The target is an archaeal MPN domain-containing protein.

Target sequence: MSWKIKKNVLDSILAFSKSFYPNEFSALLFCDLDTHVIKDIYFLPGTYSNDHSAYLRLDLAPMSLSLVGSIHSHPTGKGKPSLADLNFFSSKDINIITYFPFCLDCYECYNSKGEKISLEIVD

Starting nanobody, numbered sequentially like the target: EVQLVESGGGLVQAGDSLRLSCTASGRISVPAQFAWFRQAPGKEREFVSVIVWLIGTADYADSVRGRFSISADSAKNTVYLQMNSLKPEDTAVYYCAVNTRGRISFEAEEELYDHWGQGTQVTVSS

Predicted starting complex, target first:
């Protein structure tokens, strides 16, 4: 099953990534349980440095069956995940990396195994 | 603490336009989203429009899509609702609300919003 995301959600994560530059932006992604459309962005309080381990503080994130993914931005480099990214991807079904300069197609999506996957944009 | 004051309501004729303003006092932490809700006499309060603060992505209820436009001026701490082609069915008290809790959602859920204005009356005569 391919993942779907609302257009206004994707536009928002790209815009937030651009707004946070040169700092990393990170958030969790929630879906509708019936449609599997990603519809909510949950910001983690205390987003800090470029250290990826700090931006995913699970003790602050709500636990829910609708929590399906993550998003974080790369202020340098492209959308390739680091080893730390791959470790955090393993608990999520879909992981989005946005990358500089945060254009409309400046993102890559990965499954829990770190393999590239496609994302369908819906209204 | 954030306080919201709506203005710009009034009595107009069908087909007219109005612009509502919602001015926030105090600092608005990122992320935040503002919404307009409305409540007609004898009805439940309903979602009208939402905008994500500072980045400007927006959405609308189907009943107002194409007629209403939401915008923001961060320098003035103000969100606007431009209401064009008004109909008698748009008659309601319009409420501004803000969600500062760290969750951004384009769903029409009142529970997302932690601060509310007192409302401004819009009356559209036929």
């Amino acid at each position: 099953m391919s993942w779907k995301i609302k257009k206004n959600v994707l536009d928002s994560i790209l815009a937030f990534s651009k707004s946070f530059y040169p700092n990393e932006f990170s958030a969790l992604l929630f879906c509708d349980l019936d449609t599997h459309v990603i519809k909510d962005i949950y910001f983690l309080p205390g987003t800090y440095s470029n250290d990826h381990s700090a931006y995913l503080r699970l003790d602050l994130a709500p636990m829910s069956l609708s929590l399906v993914g993550s998003i974080h931005s790369h202020p340098t480099g492209k959308g390739k995940p680091s080893l730390a990214d791959l470790n955090f991807f393993s608990s999520k079904d879909i992981n989005i990396i946005t990358y500089f300069p945060f254009c409309l197609d400046c993102y890559e999506c990965y499954n829990s195994k770190g393999e590239k996957i496609s994302l369908e944009i819906v209204d | 603490e954030v306080q919201l004051v709506e203005s710009g309501g009034g009595l107009v004729q069908a087909g007219d336009s109005l612009r509502l303003s919602c001015t926030a006092s105090g600092r608005i932490s990122v992320p935040a989203q503002f919404a307009w809700f409305r409540q007609a006499p004898g009805k439940e309060r309903e979602f009208v429009s939402v905008i994500v603060w500072l980045i400007g992505t927006a959405d609308y209820a189907d009943s107002v899509r194409g007629r209403f436009s939401i915008s923001a001026d961060s320098a003035k701490n103000t969100v606007y609702l431009q209401m064009n082609s008004l109909k008698p069915e748009d008659t309601a008290v319009y409420y501004c609300a803000v969600n500062t809790r760290g969750r951004i959602s384009f769903e029409a859920e009142e529970e997302l919003y932690d601060h509310w204005g007192q409302g401004t009356q819009v009356t559209v005569s036929s």

All structures and changes in binding described here are computational predictions, and none has been confirmed by measurement.

The first trial makes Thr57→Ser + Phe106→Leu + Glu107→Met in the binder. Thr57 in CDR2 touches target Asp11 and hydrogen-bonds to Ser12. In CDR3, Phe106 rests on target Asn8 and Val9, while Glu107 pairs with target Lys6 and lies against Lys39. There is reason to expect much weaker binding than with the starting design, which remains the reference. No reliable binding mode emerges, so the losses of ring and charge cannot be weighed separately.

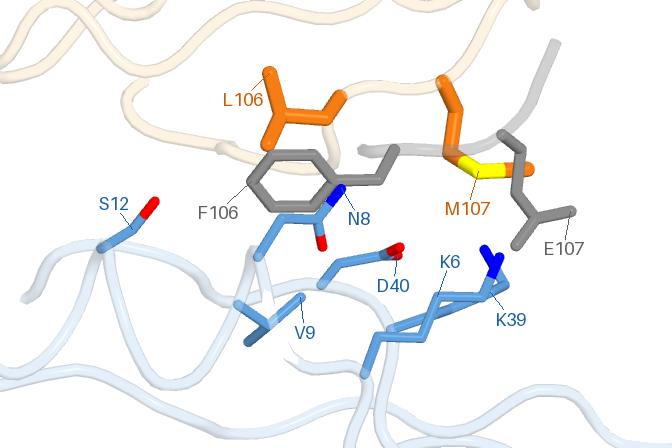
Phe106→Leu and Glu107→Met near target Lys6, Asn8, Val9 and Lys39, with old side chains gray, new ones orange and target residues blue. Dashes in these pictures mark polar contacts in a single prediction; the text goes by what most predictions agree on, which may be fewer bonds.

The second trial, Ile104→Val, shortens a CDR3 residue that meets target Ile41 through both its side chain and a backbone hydrogen bond. For this binder, predicted association is disfavored relative to the reference. Valine keeps both interactions and touches target Phe16, but binder Thr57 loses its bond to target Ser12. The smaller side chain may seat the binder differently.

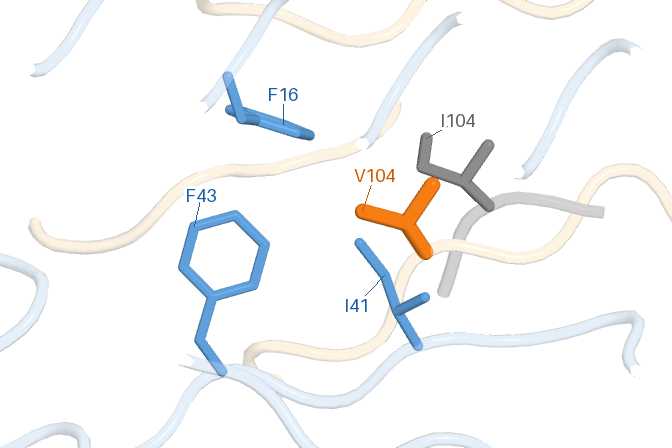
Ile104→Val beside target Phe16, Ile41 and Phe43.

Next comes Ile55→Val + Arg103→Gly. Ile55 in CDR2 covers Ser12, Ala15 and Phe16 of a target helix. Arg103 in CDR3 forms a salt bridge with target Asp40 and touches Tyr42, but lies near the like-charged Lys39. In silico, affinity is on par with the reference, which is retained. Valine still covers target Ala15 and Phe16, while glycine only grazes target Ile41 and Tyr42. Relief from repulsion may offset the lost salt bridge.

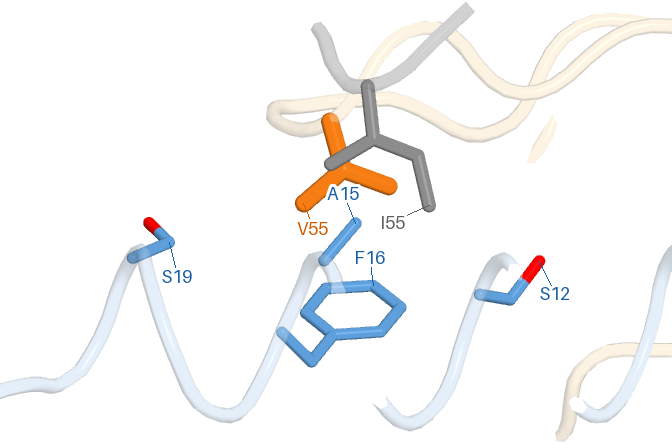
Ile55→Val beside target Ser12, Ala15 and Phe16.

In Val52→Ile + Gly102→Leu + Ser105→Pro, the original CDR2 valine touches target Phe16. In CDR3, the glycine bonds backbone to backbone with target Phe43, and the serine hydrogen-bonds to target Asp40. When these substitutions enter the binder, predicted affinity falls sharply. The complex cannot be modelled with confidence. Added bulk and a rigid proline could each disturb the pairing of CDR3 with the target backbone.

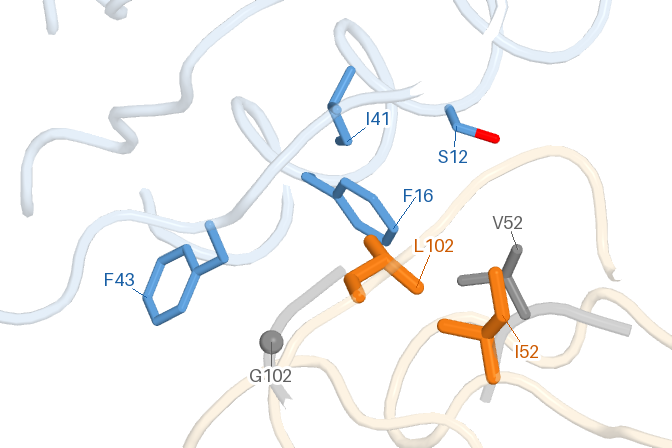
Gly102→Leu and Val52→Ile near target Phe16, Ile41 and Phe43.

The fifth trial is Ile55→Val + Glu109→Arg. Ile55 lies on target Ser12, Ala15 and Phe16, whereas Glu109 in CDR3 has no stable partner. Here modelled binding improves, and the pair joins the reference. Valine retains target Ala15 and Phe16, and binder Glu107 moves its salt bridge from target Lys6 to Lys39, also nearing the acidic Asp32 and Asp40. The new arginine merely approaches the like-charged target Lys39, so the contacts do not readily explain the gain.

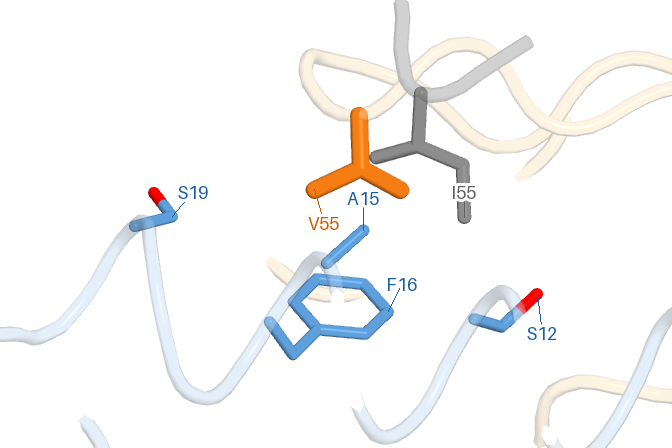
Ile55→Val near target Ser12, Ala15, Phe16 and Ser19.

Thr57→Gly + Arg103→Ala removes the hydroxyl bonded to target Ser12 and the charge that pairs with target Asp40 near Lys39. Taken together, the substitutions appear in the model to disfavor binding. Alanine touches target Tyr42, and binder Arg101 and Ile104 gain target Leu60 and Phe16 respectively, but glycine makes no lasting contact. Leaving the target helix uncovered at binder position 57 may outweigh those gains.

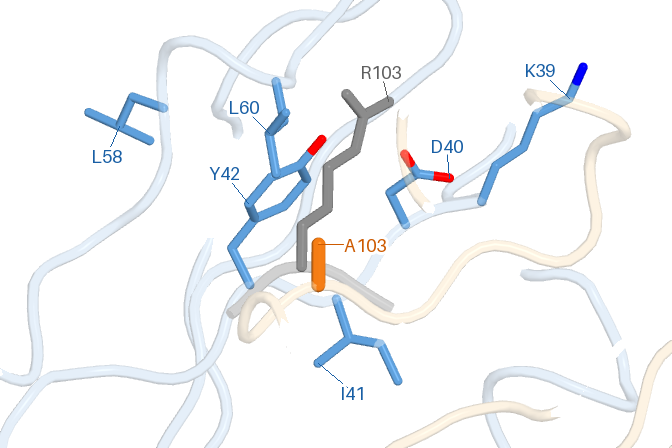
Arg103→Ala near target Lys39, Asp40, Tyr42 and Leu60.

The following trial combines Val52→Ile + Ile104→Val + Ser105→Ala, at positions that meet target Phe16, Ile41 and Asp40 respectively. There is reason to expect a large loss of affinity. Isoleucine still touches target Phe16, and valine keeps the backbone bond while contacting target Phe16, Ile41 and Phe43. Alanine lies against target Asp40 without a hydrogen bond. That loss plausibly compounds the cost already seen for Ile104→Val alone.

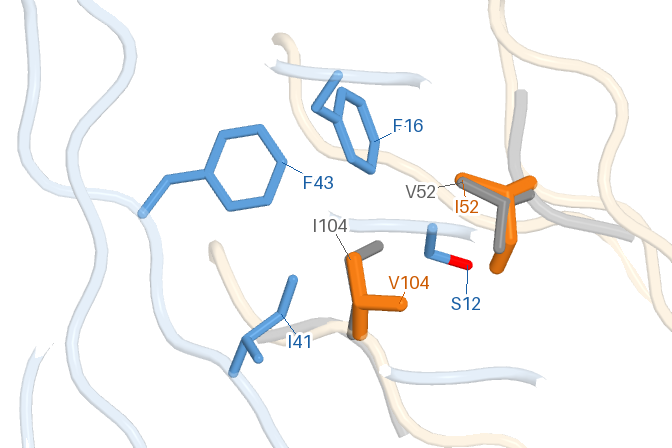
Ile104→Val and Val52→Ile near target Phe16, Ile41 and Phe43.

Glu107→Trp replaces a carboxylate that pairs with target Lys39 but also lies near Asp32 and Asp40. For the binder carrying tryptophan, computed association is less favorable than for the reference. The indole lies against target Asp32, Lys39 and Leu65, and binder Arg103 gains target Met63. This extra packing apparently fails to replace the salt bridge on such a charged surface.

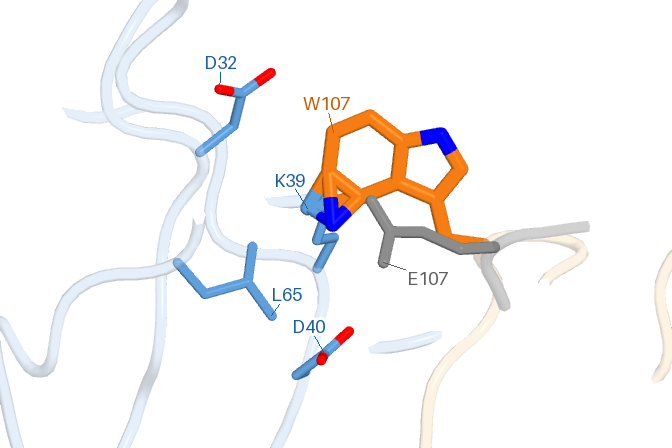
Glu107→Trp among target Asp32, Lys39, Asp40 and Leu65.

Val55→Tyr + Phe106→Gln alters the binder's contacts with target Ala15 and Phe16 and with target Asn8 and Val9, respectively. In silico, affinity declines steeply relative to the reference. No dependable binding mode is found. Tyrosine may be too large for its site, and polar glutamine may be a poor cover for target Val9.

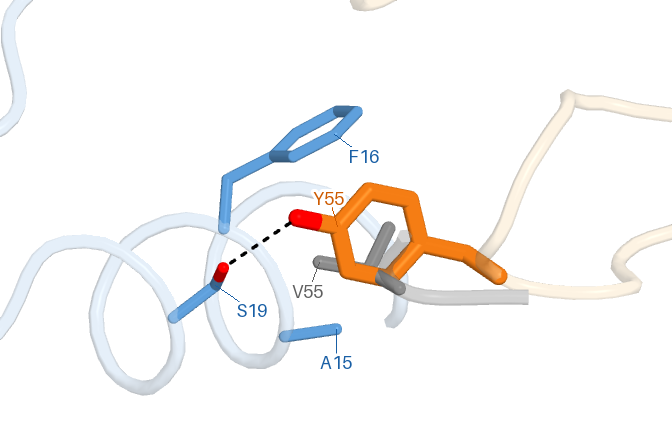
Val55→Tyr near target Ala15, Phe16 and Ser19.

The tenth trial is Val55→Ile + Ala58→Pro + Arg109→Glu. Val55 touches target Ala15 and Phe16, Ala58 in CDR2 has no persistent contact, and Arg109 sits near target Lys39. With these substitutions in the binder, expected affinity drops markedly. Isoleucine regains target Ser12, binder Glu107 returns to target Lys6, and neither the proline nor the restored glutamate engages the target. The variant is the starting design plus a proline, so backbone strain may add to the cost of undoing the earlier gain.

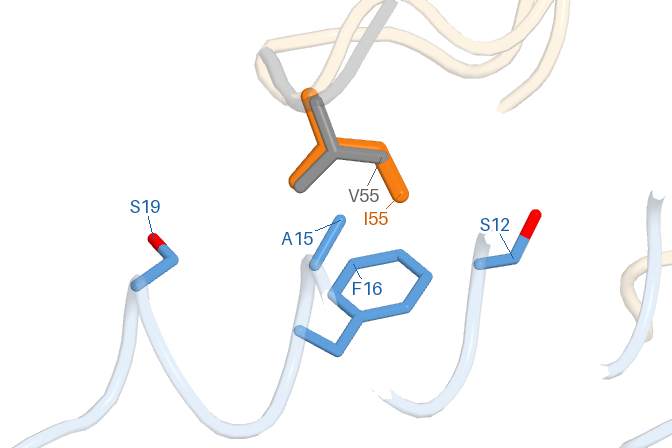
Val55→Ile against target Ser12, Ala15 and Phe16.

Ile104→Gly + Ser105→Phe + Phe106→Met rewrites the CDR3 stretch that contacts target Ile41, Asp40, Asn8 and Val9. Predicted binding suffers greatly. The binder cannot be placed reliably, probably because a hydrophobic anchor, a hydroxyl and an aromatic contact are all removed at once.

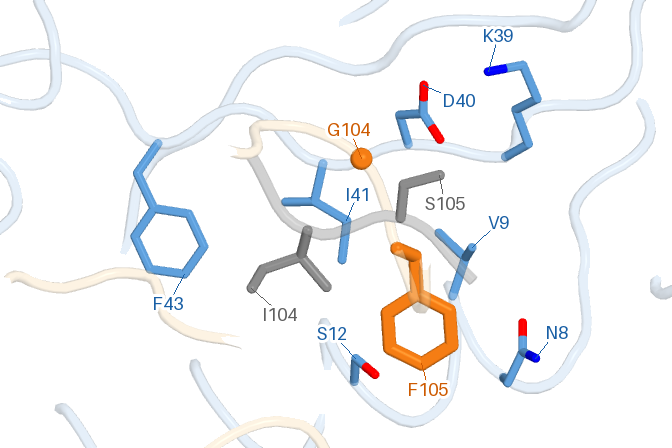
Ser105→Phe and Ile104→Gly near target Asp40, Ile41 and Phe43, with the variant laid onto the earlier design's pose.

Val30→Gly removes a CDR1 side chain that only brushes target Phe16, Phe43 and Tyr48. Taken on its own, it appears binding-neutral in the model, and the reference is unchanged. Glycine skims target Tyr48, and binder Ile104 gains target Phe43. The valine seems too peripheral to contribute much.

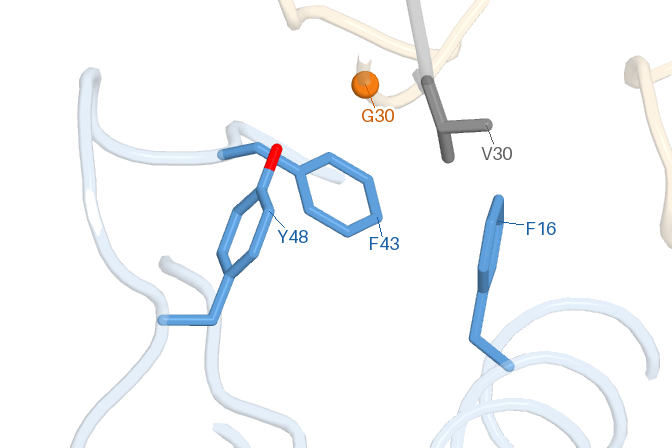
Val30→Gly near target Phe16, Phe43 and Tyr48.

Arg103→Ile exchanges the charge paired with target Asp40, and close to Lys39, for a branched hydrocarbon. There is reason to expect stronger binding, and this variant becomes the reference. Isoleucine settles on target Tyr42 and Leu60, binder Arg101 also reaches target Leu60 despite nearing Arg57, and binder Ile104 gains target Phe43. Nonpolar packing seems worth more here than a salt bridge compromised by repulsion. The glycine and alanine tried earlier shed the charge too, but neither reached target Leu60.

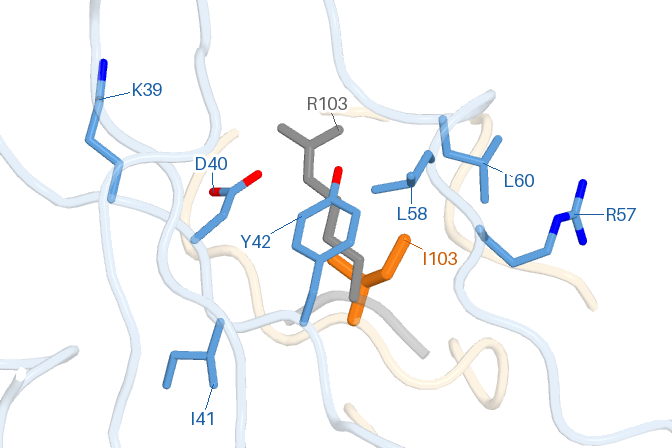
Arg103→Ile near target Lys39, Asp40, Tyr42 and Leu60.

Val55→Tyr + Phe106→Tyr places phenols where the binder meets target Ala15 and Phe16, and target Asn8 and Val9. For this binder, predicted association is strongly disfavored. Both tyrosines keep the old contacts, with Tyr55 extending to target Ser19 and Tyr106 hydrogen-bonding to target Ser12, while binder Thr57 leaves target Asp11. The contacts hardly explain so large a loss, although crowding along the helix is possible.

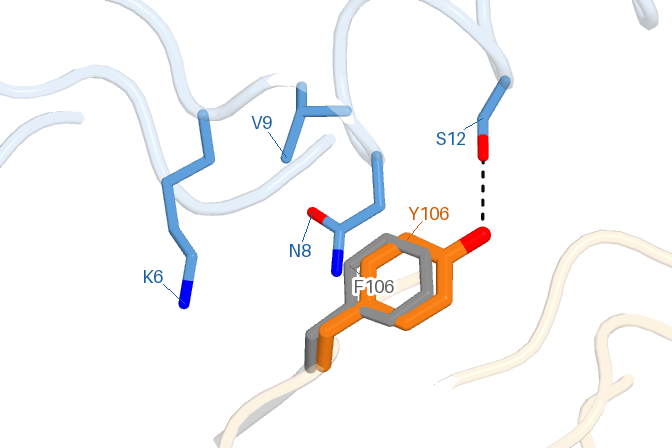
Phe106→Tyr beside target Asn8, Val9 and Ser12.

The fifteenth trial makes Val30→Gly + Pro31→Gly + Thr57→Val. Val30 grazes target Phe16, Pro31 in CDR1 rests on target Phe16 and Phe43, and Thr57 touches target Asp11 and bonds to Ser12. In silico, affinity improves over the reference, and all three substitutions are carried forward. The glycines make only glancing contact, valine lies on target Asn8 and Asp11, and binder Leu54 now meets target Phe16 and Tyr48. A trimmed CDR1 may make room for that leucine, while valine preserves the branched shape of threonine. Val30→Gly was neutral alone, but the individual contributions remain unresolved.

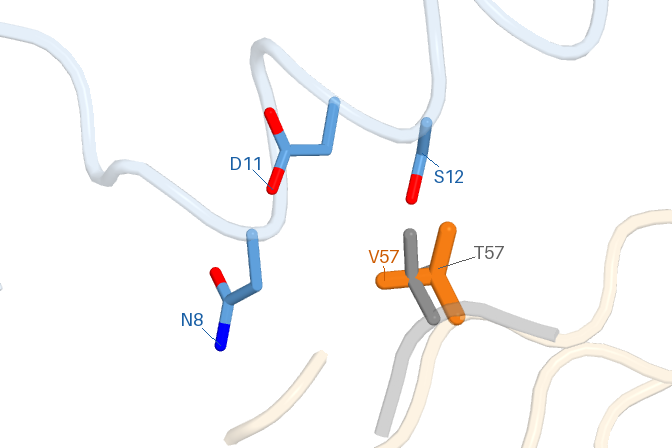
Thr57→Val beside target Asn8, Asp11 and Ser12.

Arg109→Val removes a side chain that, in the current reference, pairs with target Asp40, hydrogen-bonds to the backbone of Leu60 and touches Pro62. With valine in the binder, computed affinity holds, and the reference is kept. Valine contacts target Leu60, binder Ile103 trades target Leu60 for Phe30, and binder Arg101 moves from target Arg57 toward Ser53 and Leu56. Binder Leu54 loses target Tyr48. Repacking and reduced repulsion may compensate for the lost polar bonds.

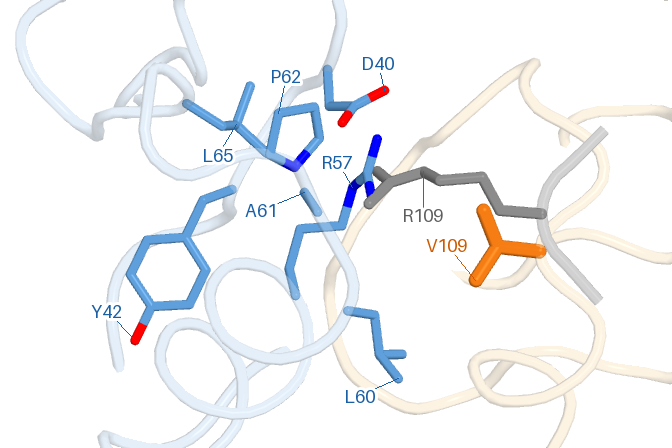
Arg109→Val near target Asp40, Leu60 and Pro62.

Val57→Ile + Ile104→Tyr + Phe106→Leu follows. Val57 touches target Asn8 and Asp11, Ile104 sits among target Phe16, Ile41 and Phe43, and Phe106 covers target Asn8 and Val9. Modelled binding suffers severely, and no trustworthy complex results. Tyrosine may overfill the hydrophobic site and leucine may cover less than the ring it replaces, but neither is tested alone.

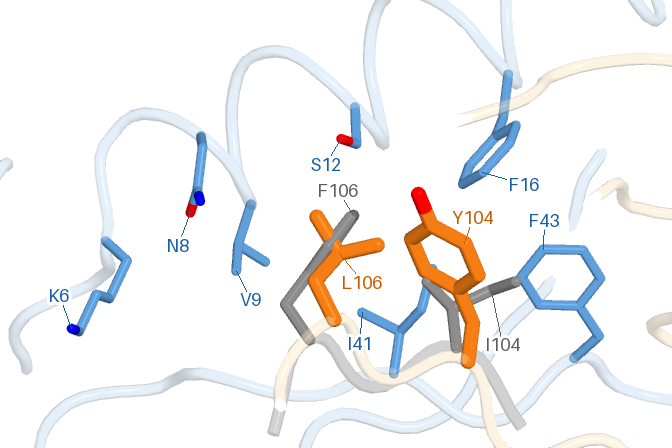
Ile104→Tyr and Phe106→Leu near target Asn8, Val9, Phe16, Ile41 and Phe43.

In Gly31→Pro + Val57→Ile + Ile103→Gly, the original glycine skims target Phe16, Phe43 and Tyr48, the valine touches target Asn8 and Asp11, and the isoleucine rests on target Tyr42 and Leu60. Taken together, these substitutions are predicted to disfavor binding. Ile57 keeps the valine's partners, but Gly103 gives up its side-chain packing. Proline contacts target Phe43 and Tyr48, while binder Leu54 loses target Phe16 and Tyr48. Either loss of hydrophobic contact could account for the decline.

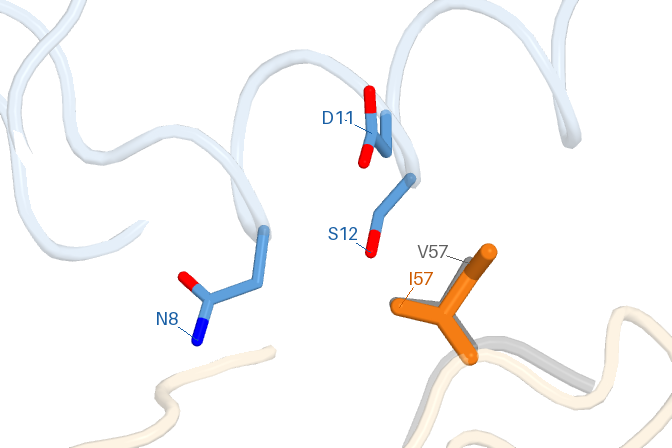
Val57→Ile beside target Asn8, Asp11 and Ser12.

The best design overall is that of the fifteenth trial. It carries Val30→Gly + Pro31→Gly + Ile55→Val + Thr57→Val + Arg103→Ile + Glu109→Arg, has a confidently modelled interface, and is predicted to bind far better than the starting nanobody.

Final sequence: EVQLVESGGGLVQAGDSLRLSCTASGRISGGAQFAWFRQAPGKEREFVSVIVWLVGVADYADSVRGRFSISADSAKNTVYLQMNSLKPEDTAVYYCAVNTRGIISFEAREELYDHWGQGTQVTVSS

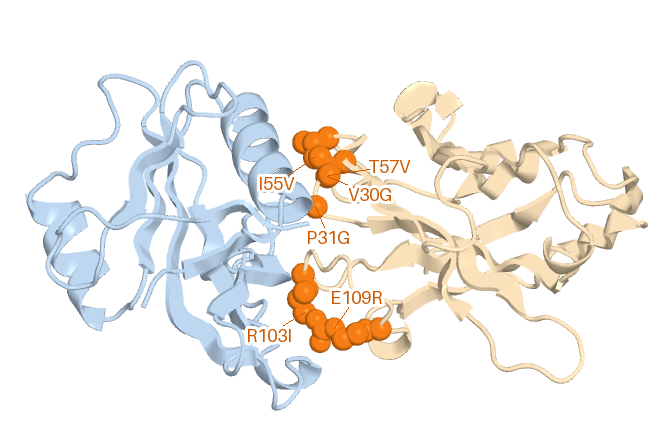
The whole final complex, with the target pale blue, the binder pale orange and the side chains that differ from the start as orange spheres.

Against this target, the predictions favor a CDR3 that pairs its backbone with target Ile41 and Phe43 through binder Ile104 and Gly102. Position 104 is best served by isoleucine among target Phe16, Ile41 and Phe43, and position 103 by a substantial nonpolar side chain over target Tyr42 and Leu60. Further along the binder, the favored residues are serine at 105 for target Asp40, phenylalanine at 106 for target Asn8 and Val9, and glutamate at 107 for target Lys39. Position 109 accepts arginine or valine.

On the target helix, the predictions favor modest aliphatic side chains in CDR2: Val52, Leu54 and Val55 around target Phe16, and Val57 on target Asn8 and Asp11, with binder Asp59 hydrogen-bonding to target Asn8. Glycines at binder positions 30 and 31 accompany this packing. They disfavor shortening binder Ile104 or putting tryptophan at 107. On the weaker evidence of combined substitutions, they also argue against isoleucine at 52, tyrosine at 55, glycine at 57, proline at 58, and any of the tested replacements for binder Gly102, Ser105 or Phe106.